Biochemist: The target is a DUF4160 domain-containing protein from Cytophagales, possibly a single domain of it: MFSSFDGIRIYIYPRDHNPPHFHVYYAEYEALIDIRTLEIIAGNLPGKQAKRVQKWAILLQDELLNEFIRLQQP

The starting binder is an antibody Fv: VH: EVQLVESGAEVVKPGASVKMSCKASGYTFTDSIMHWIKQTPGQGLEWIGAIAPEFDVTSYTQKFKVKATLTSDKSSSTAYMQLSSLTSEDSAVYFCARSEILKRGALDYWGQGTSVTVSS VL: DIVMTQSPASLTVSLGQRATISCRASKSFSDYYDNLMHWYQQRPGQPPKLLIYLVSNLYSGVPARFNGSGSGTDFTLNIHPVEEEDAATYYCQHSLFGKLTFGSGTKLEIK

Co-folded model of the target and the binder:
């Protein structure tokens, strides 16, 4: 788990596909968010939680990308 | 009307610290990112860093990671920057400016600037 | 890590003529990231003002004589026709992964 806040859980997995992304879990919802654009590329989230994730991630894009790249390496 | 009002000019001695403020009004403080920019007289603009007030997440240019500390107070809609271990190279005008997430780092409103003078 | 090189450093233009200011990025990433490019005007004694965001979008209240264009590593601000009030310093600025980098600035003078 990379982070969690307000019932939102953020995961970055090893051996995952491109483009670089992170997984978001909130209640019954699951979404994949592109690290570069911060847009949902798969799944869905309620609009409020999607906006909160974007606000959280906007200053952490470097950190998120570095962690994604690190986890894809052997 | 969006407004960013910065604290007044500072004259300080080398080695001291200074903490300046940027009070926001006319928008929801936690919906935007607050940035800090240094301008040396007669020179260009240098990005120091930014804070996301909703989460207290910060980002800095490597050069300023030790020099600057960004904080905010959501209850007063005020962002703060503290500069430590001041030298003459820190004498500058410091602006706060906001960005909306949809405009991807465009700084649409700026404060008037806080002048800091470090003198012996 | 991106360096923004702005040219010329200063420019003198007659009223009604065209001013052209260039901004070059040291790296290119993708169309999405390259286009996080913005332009500002700063008059003496004032804070900068946003003119153009995302390469070519005029910010609210900015006159149509301002025009932004470019892609990849090369971006341009055009002012046509130039008016007396346009005397100022202009900055480009790129945003990458939540970090901002400004160009060195171009001073525009009107003769």
């Amino acid at each position: 788990m990379f982070s969690s806040f307000d019932g939102i859980r953020i995961y970055i997995y090893p051996r995952d596909h491109n483009p670089p992304h992170f997984h978001v879990y909130y209640a019954e919802y699951e979404a994949l968010i592109d690290i570069r654009t911060l847009e949902i590329i798969a799944g869905n989230l309620p609009g409020k939680q999607a906006k909160r994730v974007q606000k959280w991630a906007i200053l952490l894009q470097d950190e998120l990308l570095n962690e994604f790249i690190r986890l894809q390496q052997p | 009307e969006v407004q960013l009002v910065e604290s007044g000019a500072e004259v300080v001695k080398p080695g001291a610290s200074v903490k300046m403020s940027c009070k926001a009004s006319g928008y929801t403080f936690t919906d935007s990112i607050m940035h800090w920019i240094k301008q040396t007289p007669g020179q260009g603009l240098e990005w120091i860093g930014a804070i996301a007030p909703e989460f207290d997440v910060t980002s800095y240019t490597q050069k300023f990671k030790v020099k600057a500390t960004l904080t905010s107070d959501k209850s007063s809609s005020t962002a703060y920057m503290q500069l430590s271990s001041l030298t003459s190279e820190d004498s500058a005008v410091y602006f706060c400016a906001r960005s909306e997430i949809l405009k991807r780092g465009a700084l649409d409103y700026w404060g008037q600037g806080t002048s800091v003078t470090v003198s012996s | 890590d991106i360096v923004m090189t702005q040219s010329p450093a200063s420019l003198t233009v007659s009223l009604g003529q065209r001013a052209t200011i260039s901004c070059r990025a040291s790296k290119s990433f993708s169309d999405y990231y390259d286009n996080l490019m913005h332009w500002y005007q700063q008059r003496p004694g004032q804070p900068p003002k946003l003119l153009i965001y995302l390469v070519s979008n005029l910010y609210s209240g900015v006159p149509a004589r301002f025009n932004g264009s470019g892609s990849g590593t090369d971006f341009t601000l055009n002012i046509h026709p130039v008016e007396e009030e346009d005397a100022a310093t202009y900055y480009c600025q790129h945003s990458l992964f939540g970090k901002l980098t400004f160009g060195s600035g171009t001073k525009l003078e009107i003769k």

How does it sit?

Structural biologist: Every structure and binding outcome here is computed, not measured. Numbering runs sequentially along each chain; binder residues are marked VH or VL, and unmarked ones are the target's.

VH Phe55 rests against Phe5, Arg52, Lys55 and Trp56. VH Glu54 forms salt bridges with Arg52 and Lys55, and VH Asp31 with Lys55, which VH Ile101 also touches. VH Ile33, Ala50, Val57 and Ser59 together cover the target's hydrophobic Ile58, Leu59 and Leu60. VL Tyr32 meets Thr37, VL Tyr33 meets Arg36, and VL Phe97 lies against Gln61, Asp62 and Leu65. This is our first reference.

Biochemist: With VH isoleucine 101 to leucine, is binding tightened or loosened?

Structural biologist: Seemingly neither, in the prediction, so the reference stays. In CDR-H3, leucine reaches Gln54 and Ile58 as well as Lys55, but this similar hydrophobic side chain brings no clear advantage.

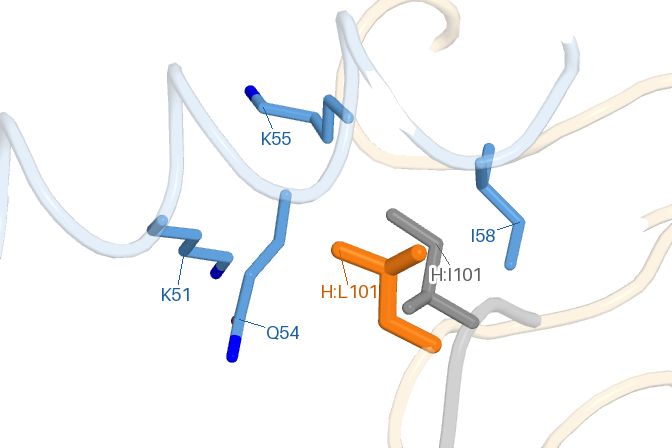
VH isoleucine 101 to leucine, with the old side chain gray, the new one orange, and target Lys51, Gln54, Lys55 and Ile58 blue. In every panel, a dashed line is a polar contact in that particular model; a bond that most other predictions lack is treated as absent in the text.

Biochemist: Does VL tyrosine 33 to arginine cost us anything?

Structural biologist: No, it gains predicted binding and becomes the reference. The CDR-L1 tyrosine lies against Arg36 and hydrogen-bonds to its backbone. Arginine instead touches Thr37 and forms a salt bridge with Glu39, while VL Tyr32 takes up Arg36. Pairing with this loop's negative charge plausibly helps.

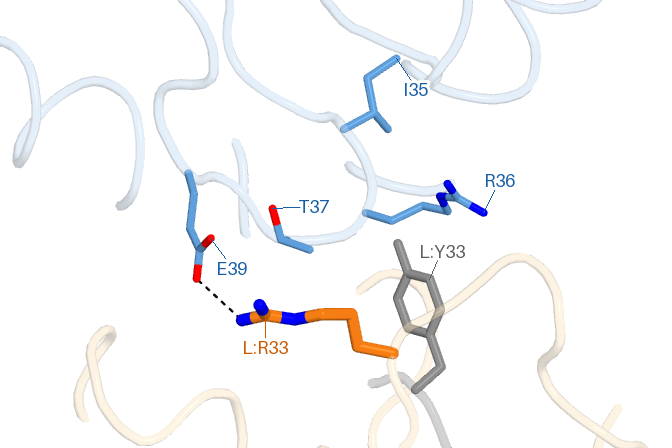
VL tyrosine 33 to arginine, beside target Arg36, Thr37 and Glu39.

Biochemist: Does VH arginine 104 to leucine impair binding?

Structural biologist: Yes, modelled binding is impaired. The CDR-H3 arginine hydrogen-bonds to the Thr37 backbone, whereas leucine finds no lasting partner. A purely hydrophobic side chain may suit this polar edge poorly.

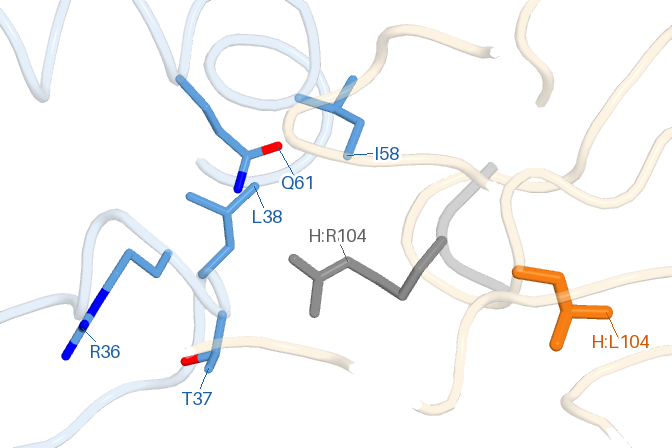
VH arginine 104 to leucine, near target Arg36, Thr37 and Leu38.

Biochemist: Should I expect VH valine 57 to tryptophan with VH isoleucine 101 to histidine to leave binding intact, or change it?

Structural biologist: Expect a change, much for the worse. Tryptophan keeps Leu60 and adds Glu63. Histidine leaves Gln54 and Lys55 to hydrogen-bond with Gln61 and the Ile58 backbone. These contacts belong to a different pose, suggesting that the original fit cannot accommodate one or both substitutions.

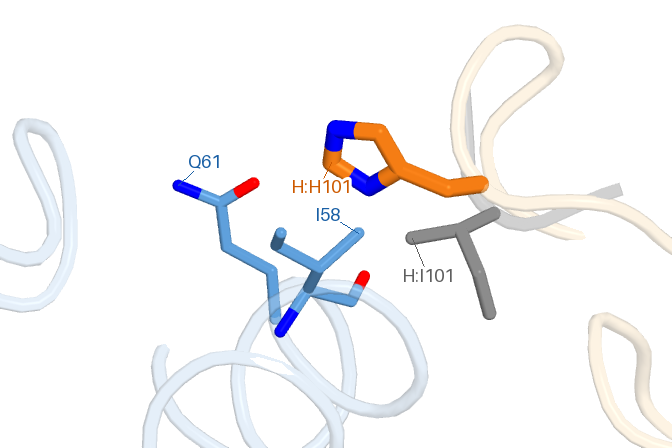
VH isoleucine 101 to histidine, near target Ile58 and Gln61, with the old binder laid onto the new pose.

Biochemist: Estimate whether VH threonine 30 to glycine, VL tyrosine 32 to phenylalanine and VL phenylalanine 97 to tryptophan together improve, impair or maintain binding.

Structural biologist: They likely impair it, by the prediction. Glycine, like threonine, only grazes Lys55. VL Phe32 lets go of Arg36, VL Trp97 loses Asp62, and the bridge from VL Arg33 to Glu39 disappears. The damage seems to lie in VL, though no substitution is isolated.

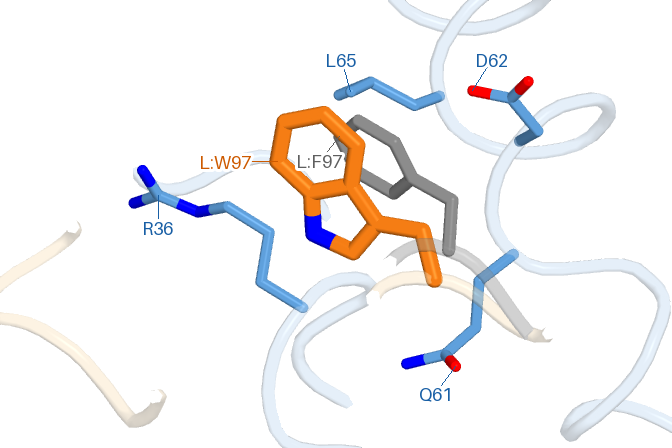
VL phenylalanine 97 to tryptophan, among target Arg36, Gln61, Asp62 and Leu65.

Biochemist: Is the mutant with VH alanine 50 to leucine and VL tyrosine 32 to phenylalanine predicted to be the better binder?

Structural biologist: No, predicted far worse, with no reliable placement on the target. In the reference, the alanine touches Leu59 and the tyrosine touches Arg36. Leucine might crowd Leu59, but there are no dependable new contacts to confirm that.

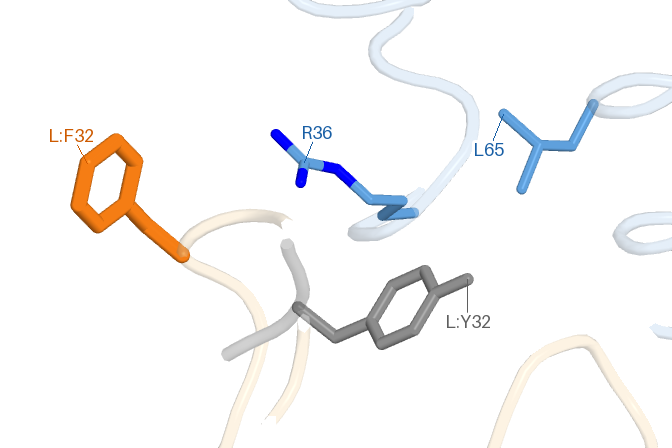
VL tyrosine 32 to phenylalanine, near target Arg36 and Leu65, with the mutant laid onto the earlier pose.

Biochemist: With VH glutamate 100 to aspartate and VH arginine 104 to histidine, is binding tightened or loosened?

Structural biologist: Tightened, by the look of the prediction, and both enter the reference. Neither acid contacts the target steadily, and histidine gives up arginine's hydrogen bond to Thr37 without replacing it. That bond appears dispensable, and the contacts do not explain the gain.

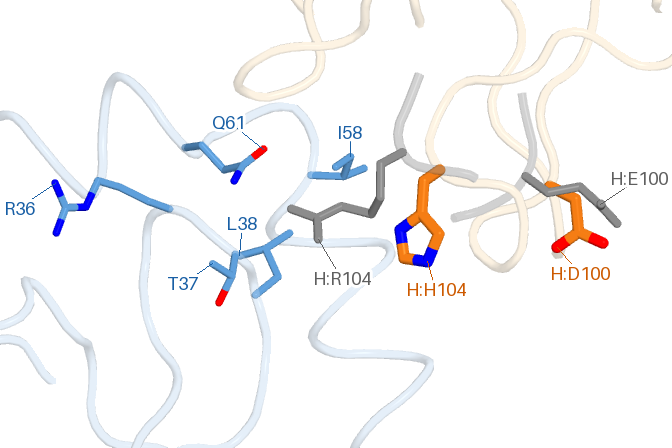
VH arginine 104 to histidine and VH glutamate 100 to aspartate, with target Thr37, Ile58 and Gln61.

Biochemist: Do VH isoleucine 51 to valine, VH phenylalanine 55 to serine and VH isoleucine 101 to valine cost us anything?

Structural biologist: Yes, a great deal of predicted binding. Serine merely brushes Arg52 and Trp56, where the CDR-H2 ring nestles against those residues, Phe5 and Lys55. VH Val101 loses Ile58, VH position 51 stays marginal to Leu59, and VL Arg33 loses Glu39. Removing the aromatic packing is a plausible cause, but is not tested alone.

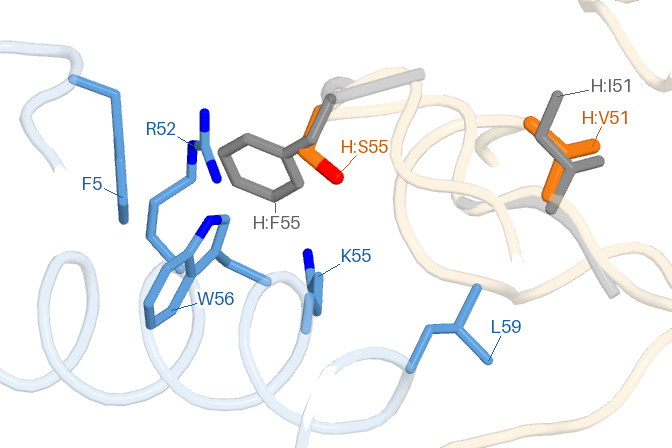
VH phenylalanine 55 to serine and VH isoleucine 51 to valine, with target Phe5, Arg52, Lys55, Trp56 and Leu59.

Biochemist: Does VL aspartate 34 to arginine impair binding?

Structural biologist: No, computed binding is left intact, and the reference stays. The aspartate has no regular partner. Arginine pairs with Glu39, but VL Arg33 loses that same bridge, so the substitution apparently just swaps partners.

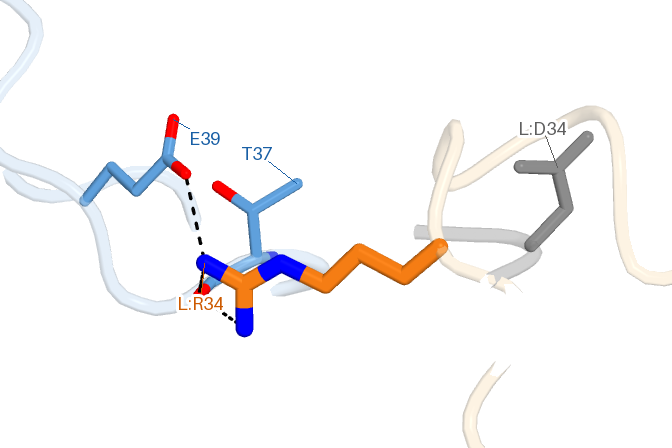
VL aspartate 34 to arginine, beside target Thr37 and Glu39.

Biochemist: Should I expect VL phenylalanine 97 to tyrosine to leave binding intact, or change it?

Structural biologist: Expect a change for the worse. The CDR-L3 ring keeps Arg36, Gln61 and Asp62 but loses Leu65, perhaps because the added hydroxyl suits that hydrophobic neighbour poorly. Elsewhere, VH Ile101 loses Ile58, and VL Arg33 approaches the like-charged Arg36.

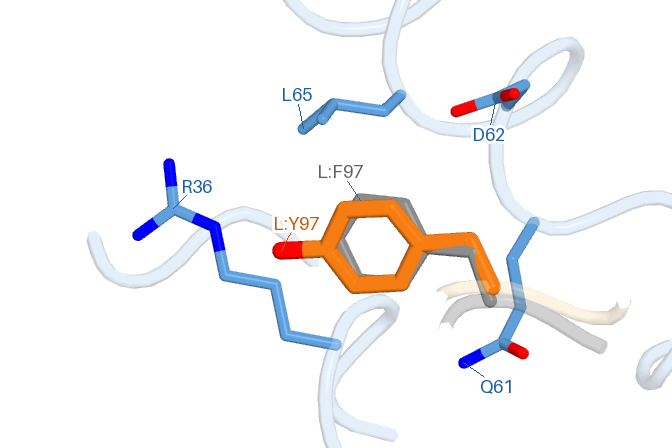
VL phenylalanine 97 to tyrosine, among target Arg36, Gln61, Asp62 and Leu65.

Biochemist: Estimate the effect of VH isoleucine 51 to proline, VL tyrosine 32 to phenylalanine and VL phenylalanine 97 to tryptophan.

Structural biologist: Likely a severe loss of modelled binding. The pose shifts: tryptophan moves to Leu59, and VL Phe32 takes over Gln61 and Leu65. Proline loses isoleucine's faint touch on Leu59, while VH Ala50 loses Leu59, VH Ile33 loses Ile58, and VH Asp31 loses its bridge to Lys55. Proline may distort CDR-H2, though the substitutions cannot be separated.

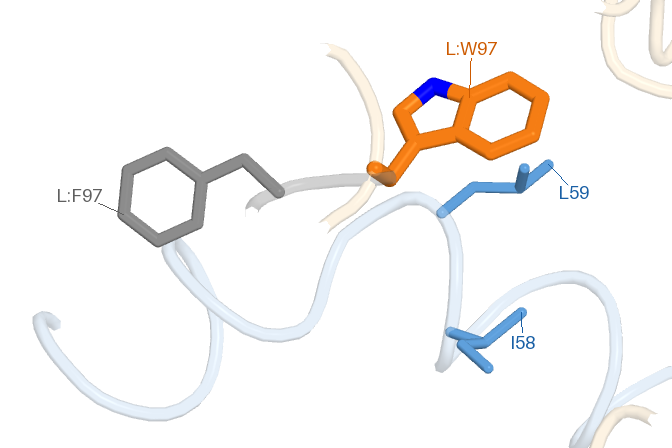
VL phenylalanine 97 to tryptophan, near target Ile58 and Leu59, with the old binder laid onto the new pose.

Biochemist: Is the mutant with VH glutamate 54 to aspartate and VL tyrosine 32 to arginine predicted to bind better?

Structural biologist: No, predicted worse. The shorter acid still bridges Arg52 and Lys55, but the new arginine abandons tyrosine's packing against Arg36. VL Arg33 also leaves Thr37 and Glu39 and nears Arg36. Crowded positive charges may contribute.

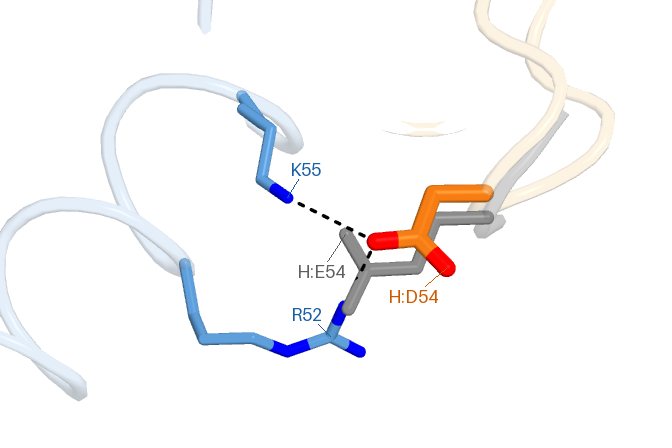
VH glutamate 54 to aspartate, beside target Arg52 and Lys55.

Biochemist: With VH threonine 30 to proline, VH isoleucine 51 to tyrosine and VL glycine 98 to alanine, is binding tightened or loosened?

Structural biologist: Greatly loosened in the prediction, and no trustworthy pose emerges. The original residues only skim the target: threonine at Lys55, isoleucine at Leu59, and glycine at Ile58, Leu59 and Gln61. Backbone strain or added bulk could matter, but contacts cannot tell us.

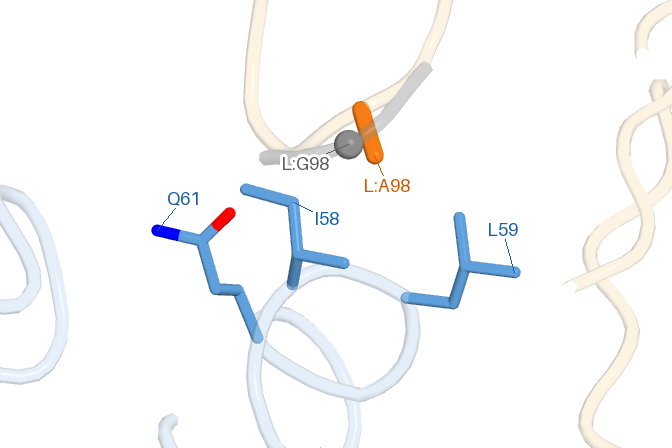
VL glycine 98 to alanine, near target Ile58, Leu59 and Gln61.

Biochemist: Do VH phenylalanine 55 to proline and VH isoleucine 101 to tyrosine cost us anything?

Structural biologist: Yes, predicted binding drops. Proline keeps Phe5, Arg52 and Trp56 but misses Lys55. Tyrosine trades Ile58 for Lys51 and Gln54. Lys55 gains hydrogen bonds to the binder's backbone but loses its salt bridges to VH Asp31 and VH Glu54, suggesting a poorer fit along this helix.

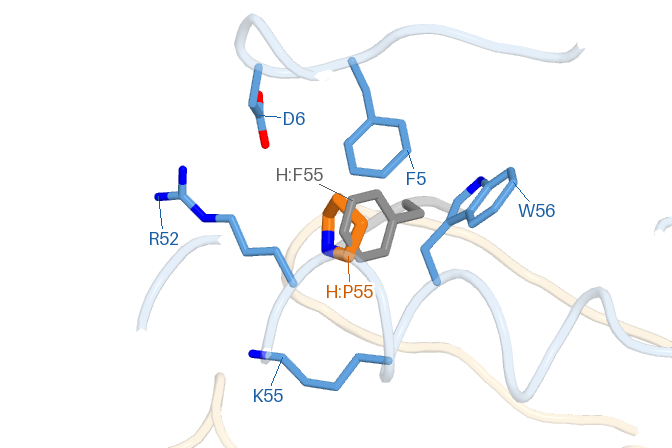
VH phenylalanine 55 to proline, among target Phe5, Arg52, Lys55 and Trp56.

Biochemist: Do VH aspartate 31 to serine and VH threonine 58 to asparagine impair binding?

Structural biologist: Yes, computed binding is impaired. Neutral serine cannot keep the CDR-H1 salt bridge to Lys55, and asparagine, like threonine, hardly reaches Leu59. The lost charge pair may be responsible, although VL Lys99 gains a bridge to Asp62.

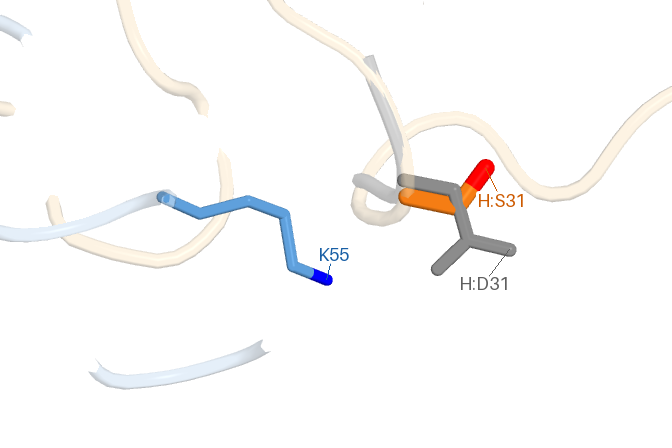
VH aspartate 31 to serine, beside target Lys55.

Biochemist: Should I expect VH leucine 102 to aspartate, VL aspartate 31 to glutamate and VL phenylalanine 97 to methionine to leave binding intact, or change it?

Structural biologist: Expect a change for the better; all three enter the reference. Glutamate, probably through its extra length, forms a salt bridge with Arg36 that the aspartate lacks. Flexible, nonpolar methionine keeps Arg36, Gln61 and Leu65 but releases Asp62, which pairs with VL Lys99. VH position 102 has no steady partner either way, and the VH Thr30 backbone gains a hydrogen bond to Lys55. No substitution can take sole credit.

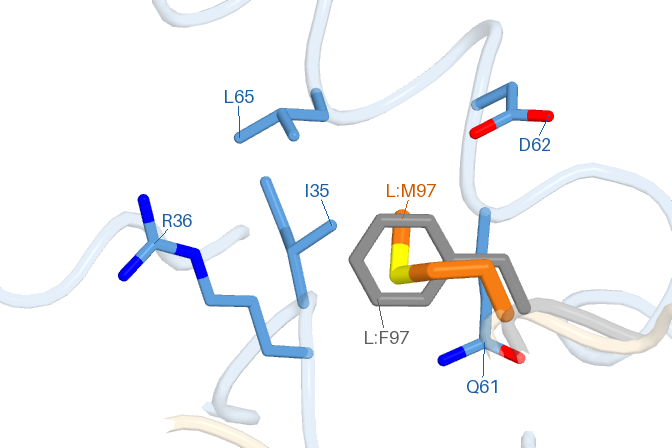
VL phenylalanine 97 to methionine, among target Arg36, Gln61, Asp62 and Leu65.

Biochemist: Which design is best overall?

Structural biologist: That mutant, with a confident interface and far better predicted binding than the start. It carries Asp100, Asp102 and His104 in VH, and Glu31, Arg33 and Met97 in VL: VH: EVQLVESGAEVVKPGASVKMSCKASGYTFTDSIMHWIKQTPGQGLEWIGAIAPEFDVTSYTQKFKVKATLTSDKSSSTAYMQLSSLTSEDSAVYFCARSDIDKHGALDYWGQGTSVTVSS VL: DIVMTQSPASLTVSLGQRATISCRASKSFSEYRDNLMHWYQQRPGQPPKLLIYLVSNLYSGVPARFNGSGSGTDFTLNIHPVEEEDAATYYCQHSLMGKLTFGSGTKLEIK

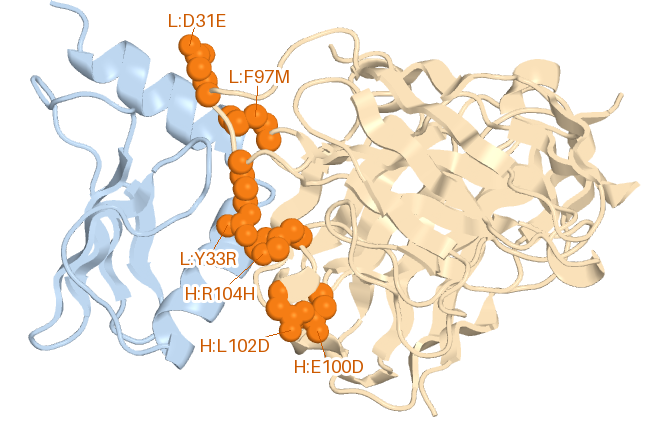
The final complex, target pale blue and binder pale orange, with side chains that differ from the start as orange spheres.

Biochemist: What does this target want from a binder?

Structural biologist: The predictions favor a hydrophobic centre: an aromatic ring at VH 55 against Phe5 and Trp56, and aliphatic side chains at VH 33, 50, 57 and 101 over Ile58 to Leu60. VL 97 suits phenylalanine or methionine reaching Leu65, and VL 32 suits tyrosine against Arg36.

Around that centre they favor matched charges: acids at VH 54 and probably VH 31 facing the basic helix, VL Glu31 facing Arg36, VL Arg33 facing Glu39, and VL Lys99 facing Asp62. A second arginine for Glu39 adds nothing evident.

They disfavor tyrosine at VL 97 and leucine at VH 104. Less certainly, because these come in combinations, avoid replacing VL Tyr32, enlarging VH Ala50, VH Val57 or VL Gly98, and putting proline at VH 30, 51 or 55.